# Designing a minibinder for a DPANN acylphosphatase

The target is an acylphosphatase from the DPANN group.

Target sequence: MRRVKVIIYGDVQGKYFRAGIKEKALFLDLNGYVKNNDDGSVTAILEGDDADIEEMIEFCKEGVRGASVDDVEVIEQDFKEEFDDFEIRY

Starting binder sequence: NREIVIVYQISLLTKSPEGAIKIFNQLKEIGLEPKIVQEGEYIRIYGETTDREIAERALDIFLENAEVYDLDFEIRKIER

Here is the predicted structure of the unmutated complex.
Amino acid sequence: MRRVKVIIYGDVQGKYFRAGIKEKALFLDLNGYVKNNDDGSVTAILEGDDADIEEMIEFCKEGVRGASVDDVEVIEQDFKEEFDDFEIRY
Amino acid sequence: NREIVIVYQISLLTKSPEGAIKIFNQLKEIGLEPKIVQEGEYIRIYGETTDREIAERALDIFLENAEVYDLDFEIRKIER
């Protein structure tokens, strides 16, 4: 079990990018949240297995139709088991 | 033996008849047996599968079409 903070830069604040991350988290059994940041980037907090987190990171790098991902920053955090679902935060 | 089966339920709404027909056909092509119904101003397409890869392909279809046809979609994971 791992926890990461993922910061995604680019033209990424359309509603379907966060929706894609939320639904992908379902398949990967990841908990946490995703939100738009005031600076135009997107943050996702992910808790789960290492392989599943890496698959989500690759999804974020690819983006969705209508989004343009310039960079993805991954920050390791101590696993806290803080979440029991995955949600979009506003 | 008791069987525990993971089922992925997919559902989407759109006001676009063109989008509904396109997505219905795409879902059939990947192996789903979707249903389509009129719910007032909206058209609902829904289905289910036990195959995770098919469900992920359905998500890809939704995301590719979402902005063009203004989709509202959901995927649920249930044990049966």

Every structure and change in binding described here is a computed prediction, and none has been measured.

## Around the target's Leu26 and Phe27

Lys77, on the binder's fourth strand, lies against the target's Leu26 and forms a salt bridge with its Asp29. What does K77W do to predicted binding?

It reduces it sharply, and the model can no longer place the binder with confidence. Lysine offers a flexible hydrocarbon stem for the leucine and a positive tip for the aspartate. Tryptophan has no charge, and its rigid rings may be hard to accommodate here. The starting design remains the incumbent, our best so far.

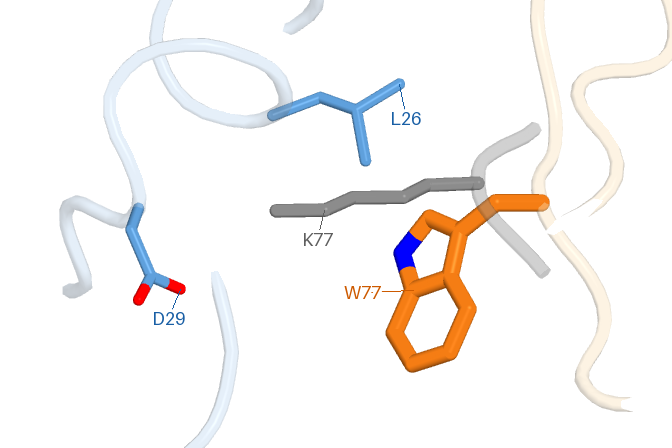
K77W beside the target's Leu26 and Asp29, with the old side chain in gray, the new one in orange and target residues in blue. Throughout, dashed lines are the polar contacts of just the one model drawn; some don't hold up in repeat predictions, and the text doesn't count them.

Arg52, in the binder's second helix, rests on the target's Phe27 and hydrogen bonds to that residue's backbone. Does R52Y undermine what the incumbent already does well?

Yes, predicted binding falls. No reliable pose emerges, so the cause is uncertain, but a stiff aromatic ring may be unable to follow the path that arginine takes along Phe27.

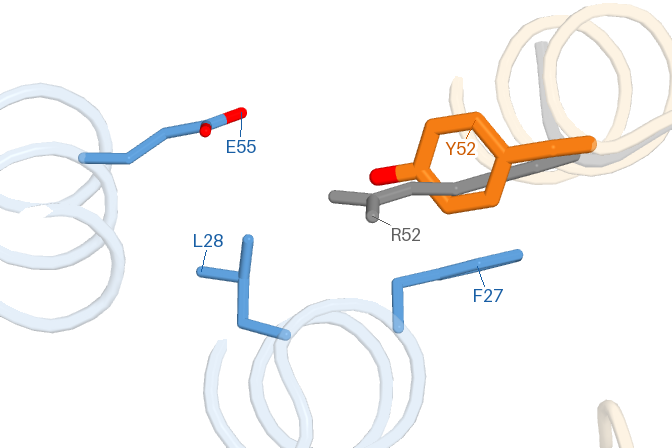
R52Y with the target's Phe27, Leu28 and Glu55.

## Along the binder's second helix

The binder's Glu64 forms a salt bridge with the target's Arg65, while the binder's Ala66 sits against the target's Tyr16 and makes a backbone hydrogen bond to it. Would you keep a design carrying both E64Y and A66V, or drop it?

Drop it: predicted binding suffers badly, and the docking becomes uncertain. Tyrosine removes a negative charge near the arginine, and valine adds a branched side chain where the chains approach closely. Either could be responsible, or both.

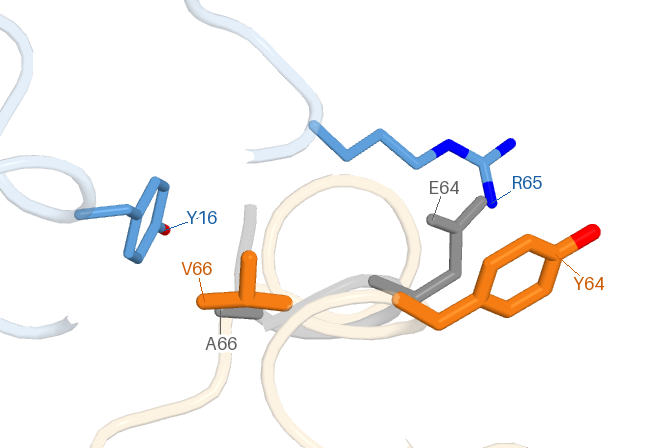
E64Y and A66V with the target's Tyr16 and Arg65.

The binder's Ala55 puts its methyl group against the target's Phe27. If we introduce A55N, should we expect improvement?

No, expect a steep decline, with no trustworthy model of the complex. Asparagine is larger and polar, so it probably crowds the phenyl ring while finding little to satisfy its amide.

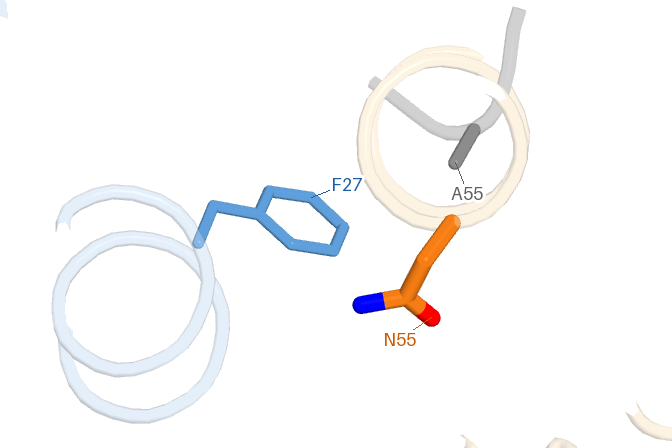
A55N next to the target's Phe27.

The binder's Leu63 nestles among the target's Gly20, Phe59 and Val64. Would leaving L63Y off the panel mean missing a better binder?

No, it is predicted to bind about as well, so the incumbent stays. The tyrosine trades leucine's partners for the target's Tyr16, Glu23 and Arg65, hydrogen bonding to Glu23. Elsewhere, the binder's Tyr8 reaches the target's Leu26, and Arg52 gives up its hydrogen bond to Phe27 for a salt bridge with the target's Glu55, close to the like-charged Lys24. The binder also loses the Glu64 salt bridge and the Ala66 hydrogen bond. Gains and losses appear to cancel.

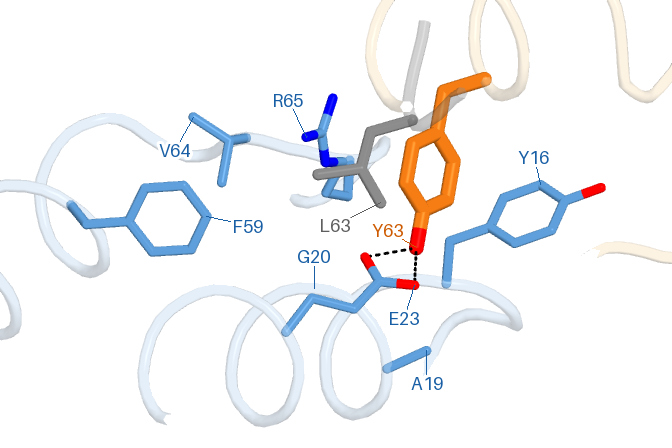
L63Y among the target's Tyr16, Gly20, Glu23, Phe59, Val64 and Arg65.

Midway along the helix, the binder's Leu59 leans on the target's Glu23 and Phe27. How does L59P affect modelled binding?

It weakens it severely, leaving no convincing pose. Proline cannot donate the backbone hydrogen bond that a helix needs, and it lacks leucine's reach. It likely removes useful packing and distorts the helix that carries much of the interface.

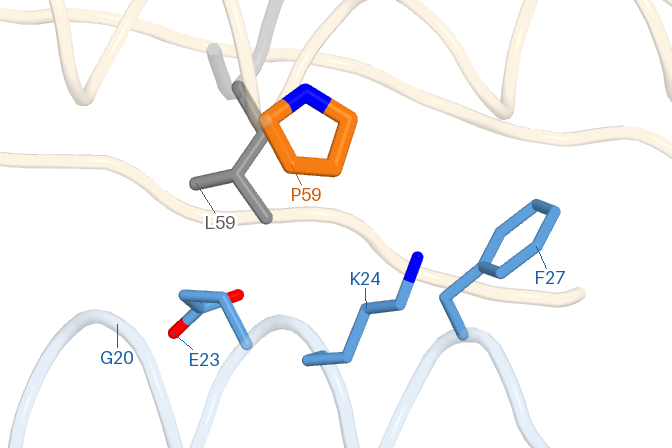
L59P with the target's Gly20, Glu23, Lys24 and Phe27.

## The charged edges of the interface

Back on the fourth strand, the binder's Lys77 touches both Leu26 and Asp29 of the target. Does K77L undercut the incumbent?

Yes, the prediction is for weaker binding. Leucine still meets Leu26, but the salt bridge to Asp29 is gone. Since the hydrophobic contact survives, this design suggests that lysine's charge matters in its own right.

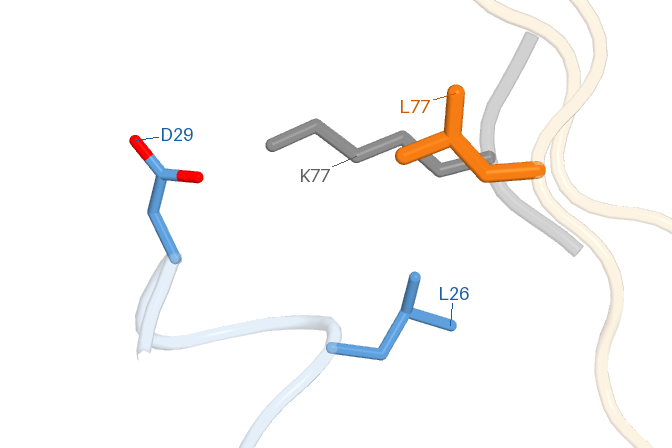
K77L beside the target's Leu26 and Asp29.

The binder's Glu64 pairs with Arg65, on a target loop. Is E64R one to keep or one to drop?

One to drop, as predicted binding declines. The new arginine only grazes Arg65. Reversing the charge turns an attraction into a likely repulsion, which would explain why the side chains have so little to do with each other.

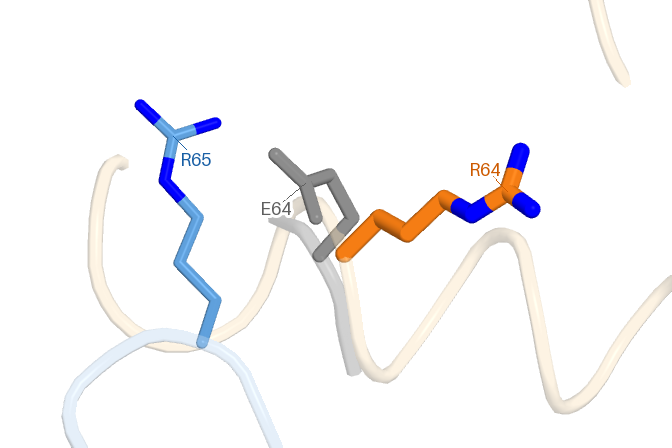
E64R and the target's Arg65.

K77Y puts a ring with a hydroxyl in place of the binder lysine that spans the target's Leu26 and Asp29. Should we expect a better binder?

No, expect a much weaker one, whose position on the target is unresolved. A hydroxyl could in principle bond to aspartate, but it supplies no positive charge. Both aromatics tried here fare worse than leucine, suggesting that ring bulk adds a penalty to the lost salt bridge.

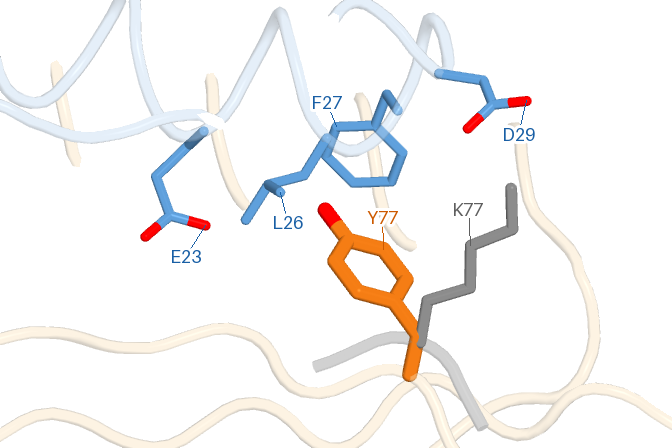
K77Y with the target's Glu23, Leu26, Phe27 and Asp29.

The binder's Glu67, late in the second helix, rests against the target's Tyr16, and its Arg76, on the fourth strand, just brushes the target's Leu26. If we pass over E67H with R76A, do we miss a better binder?

No, predicted binding is about the same, and neither mutation is carried forward. His67 only skims Tyr16 and Arg65, while Ala76 stays as marginal as the arginine was. The binder's Glu64 picks up a backbone hydrogen bond with the target's Arg65, perhaps offsetting the looser contact with Tyr16.

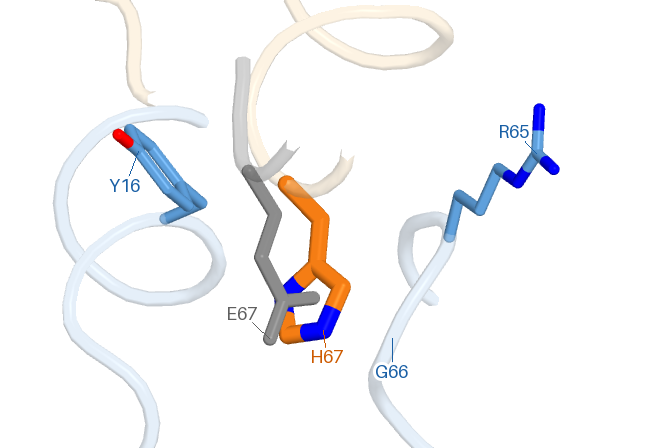
E67H near the target's Tyr16, Arg65 and Gly66.

The binder's Glu56 forms a salt bridge with the target's Lys24 and touches Phe27, though it also sits near the target's negative Glu55. The binder's Lys77 holds Leu26 and Asp29. What is the predicted outcome of E56W together with K77N?

A reduction, with no dependable pose to inspect. Each mutation removes the charge behind a salt bridge, which plausibly outweighs any relief from repulsion by Glu55. This design cannot tell us how the cost divides between them.

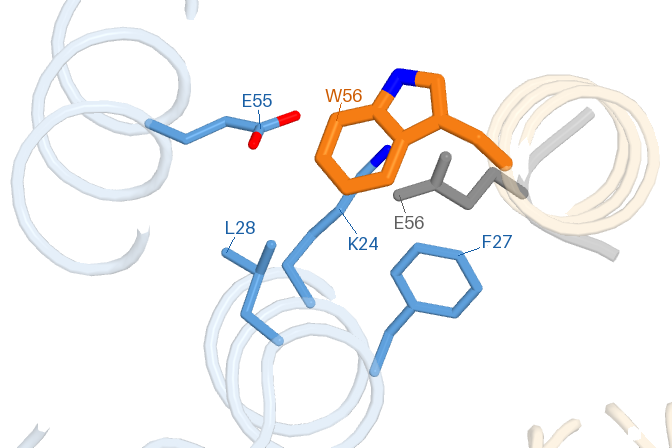
E56W with the target's Lys24, Phe27, Leu28 and Glu55.

The binder's Arg52 offers the target's Phe27 both packing and a hydrogen bond to its backbone. Does R52M compromise the incumbent?

No, it keeps pace in the prediction, though without displacing it. Methionine preserves the packing and gives up the hydrogen bond, so neither that bond nor the charge seems essential. Set beside the tyrosine result, this suggests that a long, flexible side chain is what suits the position.

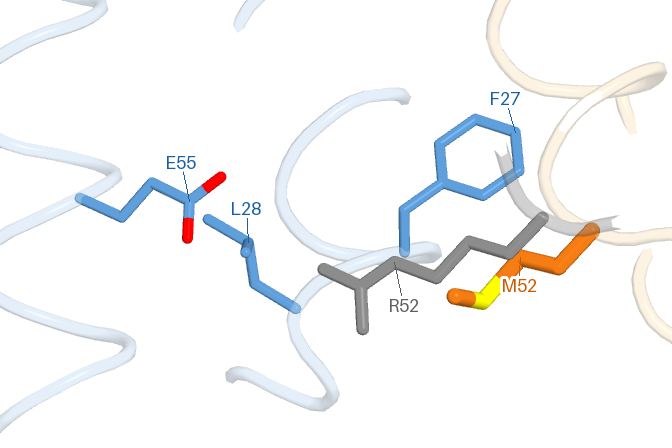
R52M with the target's Phe27, Leu28 and Glu55.

E64D shortens the binder's acidic partner for the target's Arg65 by one carbon. Would you keep it or drop it?

Either would do, since modelled binding hardly shifts, and the incumbent retains its glutamate. Asp64 has a backbone hydrogen bond with Arg65 in place of the salt bridge. Given the decline with arginine here, a compatible charge may matter more than the exact pairing.

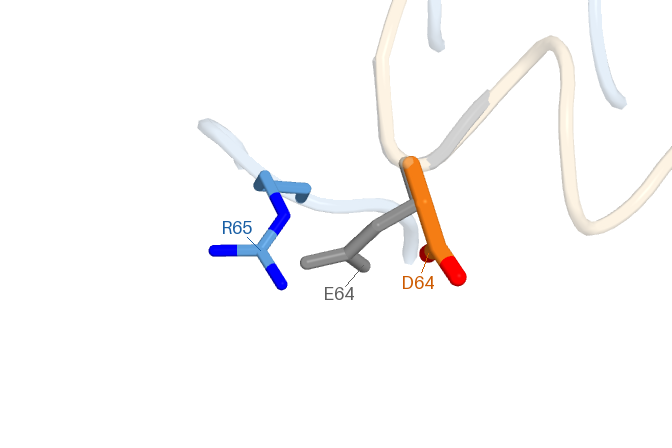
E64D and the target's Arg65.

## The second helix and the loop that follows

The binder's Phe62 lies in the second helix and has no consistent contact with the target. If we introduce F62I, should we expect improvement?

Yes, binding is predicted to improve, and this design becomes the incumbent. Isoleucine has no steady contact with the target either. The visible change is on the fourth strand, where the binder's Ile75 exchanges a backbone hydrogen bond to the target's Glu23 for packing against it. The smaller residue may let the binder settle differently, but the contacts do not really explain the gain.

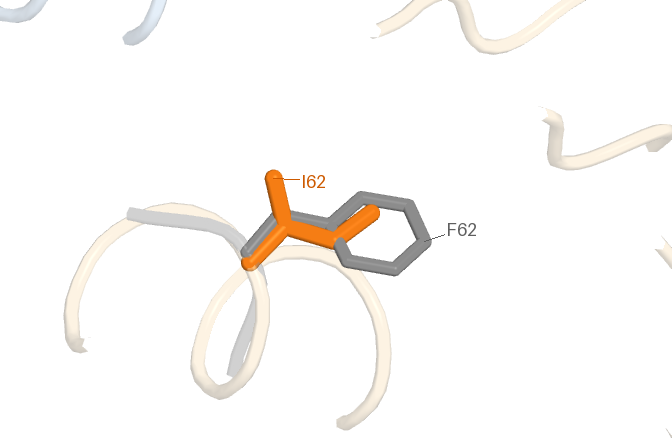
F62I, with no target residue close enough to be drawn.

The binder's Ala55 touches the target's Phe27, and its Leu71, in the loop after the helix, makes a backbone hydrogen bond to the target's Tyr16. Would skipping A55V with L71F cost us a better binder?

No, this design is predicted to bind far less well than the F62I incumbent, and the model finds no secure placement for it. Valine may crowd Phe27, as suspected for asparagine, or phenylalanine may disturb the loop beside Tyr16. With both changed at once, the blame cannot be assigned.

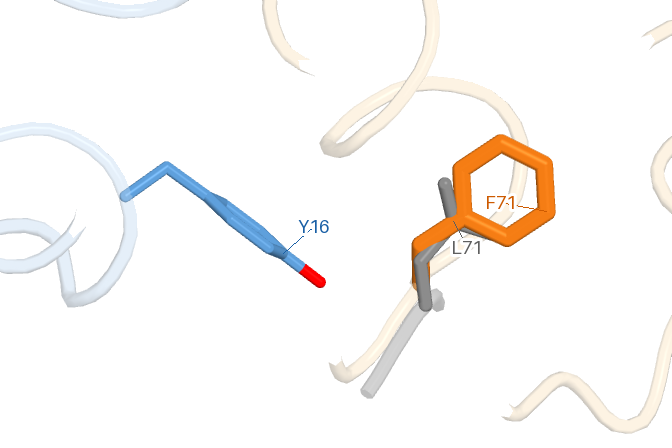
L71F next to the target's Tyr16.

The binder's Glu56 pairs with the target's Lys24, contacts Phe27 and lies close to the like-charged Glu55. What happens to computed binding with E56V alone?

It falls. Valine keeps the Phe27 contact and removes the repulsion, but sacrifices the salt bridge. The binder's Ile75 also loses its packing on the target's Glu23 and Leu26, although Tyr8 gains contact with Leu26. The glutamate seems worth having despite its acidic neighbor, perhaps partly because it helps hold the binder in position.

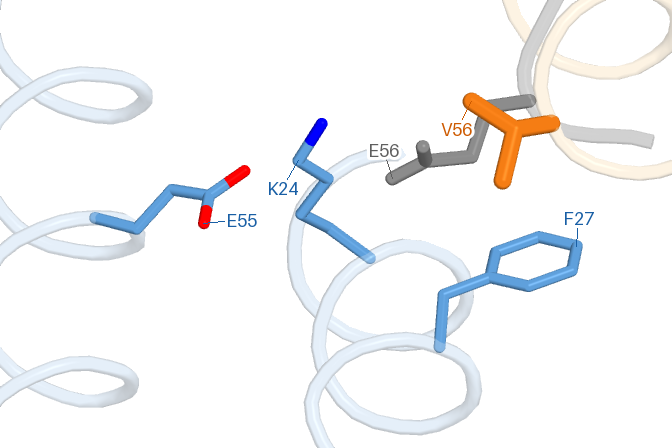
E56V with the target's Lys24, Phe27 and Glu55.

At the end of the helix, the binder's Glu67 lies on the target's Tyr16, and its Val68 scarcely reaches the target's Arg65. Do E67L and V68D together undermine the incumbent?

No, they build on it: predicted binding improves, and both join F62I in the new incumbent. Leu67 maintains the Tyr16 contact with a nonpolar side chain, Asp68 makes a salt bridge to Arg65, and the binder's Glu64 gains a backbone hydrogen bond with that arginine. Each new residue looks well matched to its partner, but neither is tested alone, so the credit belongs to the pair.

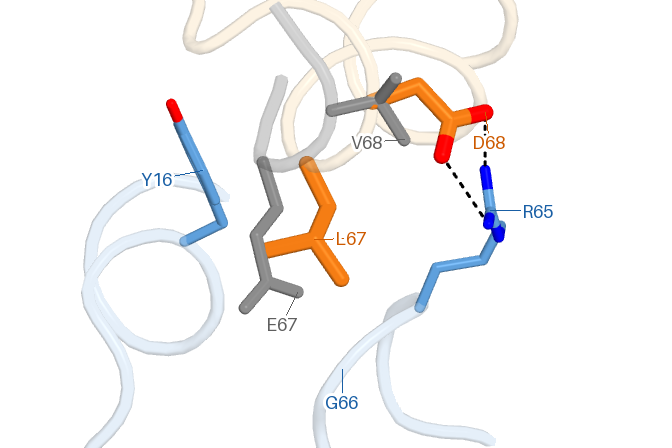
E67L and V68D with the target's Tyr16, Arg65 and Gly66.

A55G removes the binder's methyl group that presses on the target's Phe27. Would you keep this design or drop it?

Keep it, because predicted binding improves again. Gly55 itself has only a glancing contact with Phe27, but other binder residues gain partners on the target: Tyr8 meets Leu26, Leu59 meets Lys24, and Phe73 meets Ala19. Glycine usually costs a helix some stability, yet here the extra room may let the surfaces close together. That reading fits the poor predictions for both designs with a larger residue at this position.

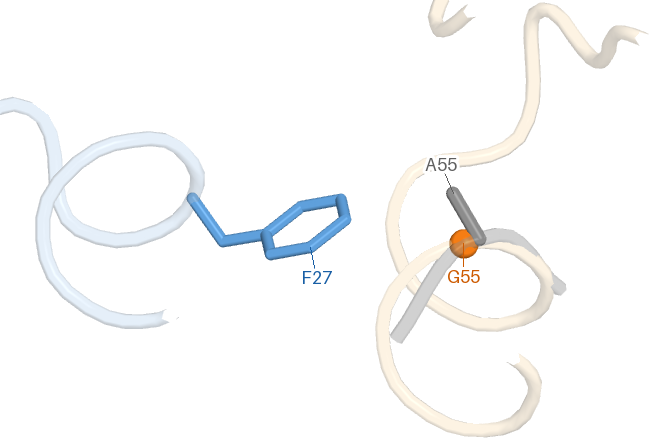
A55G next to the target's Phe27.

## The best design

The overall best carries A55G, F62I, E67L and V68D. It is predicted to bind far better than the starting design, with a confidently modelled interface.

Final binder sequence: NREIVIVYQISLLTKSPEGAIKIFNQLKEIGLEPKIVQEGEYIRIYGETTDREIGERALDIILENALDYDLDFEIRKIER

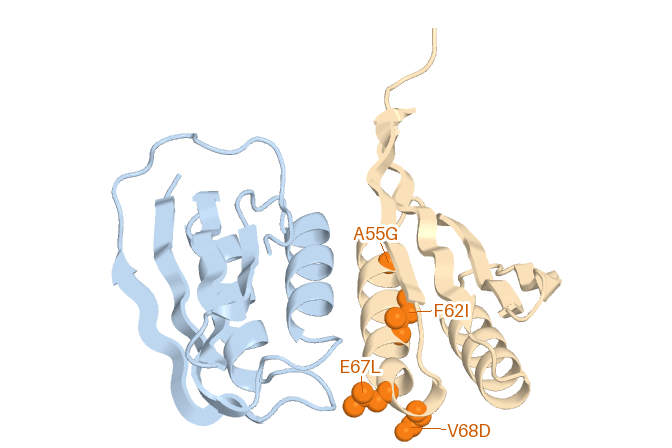
The final complex, with the target in pale blue, the binder in pale orange and side chains that differ from the start as orange spheres.

## What this target wants from a binder

The predictions favor close packing around the target's Phe27, supplied by the binder's Tyr8, Arg52, Glu56, Leu59 and Ile75, with room left at position 55. Glycine does best there, and position 52 accepts a flexible arginine or methionine. Leu63 covers the target's Gly20, Phe59 and Val64, and tyrosine brings no net gain. The target's Tyr16 is held by packing from Ala66, Leu67 and Phe73, and by backbone hydrogen bonds from Ala66 and Leu71. Away from direct contact, isoleucine is preferred to phenylalanine at binder position 62.

Around the edges, the predictions favor complementary charges: the binder's Lys77 for the target's Asp29, Glu56 for Lys24, and acidic residues at 64 and 68 near Arg65. The binder's Asp70 also pairs with the target's Lys15, though it is never varied.

They disfavor aromatic rings at binder positions 52 and 77, anything larger than alanine at 55, proline at 59, a positive charge at 64, and giving up the salt bridge at 56 or 77 for a purely hydrophobic contact.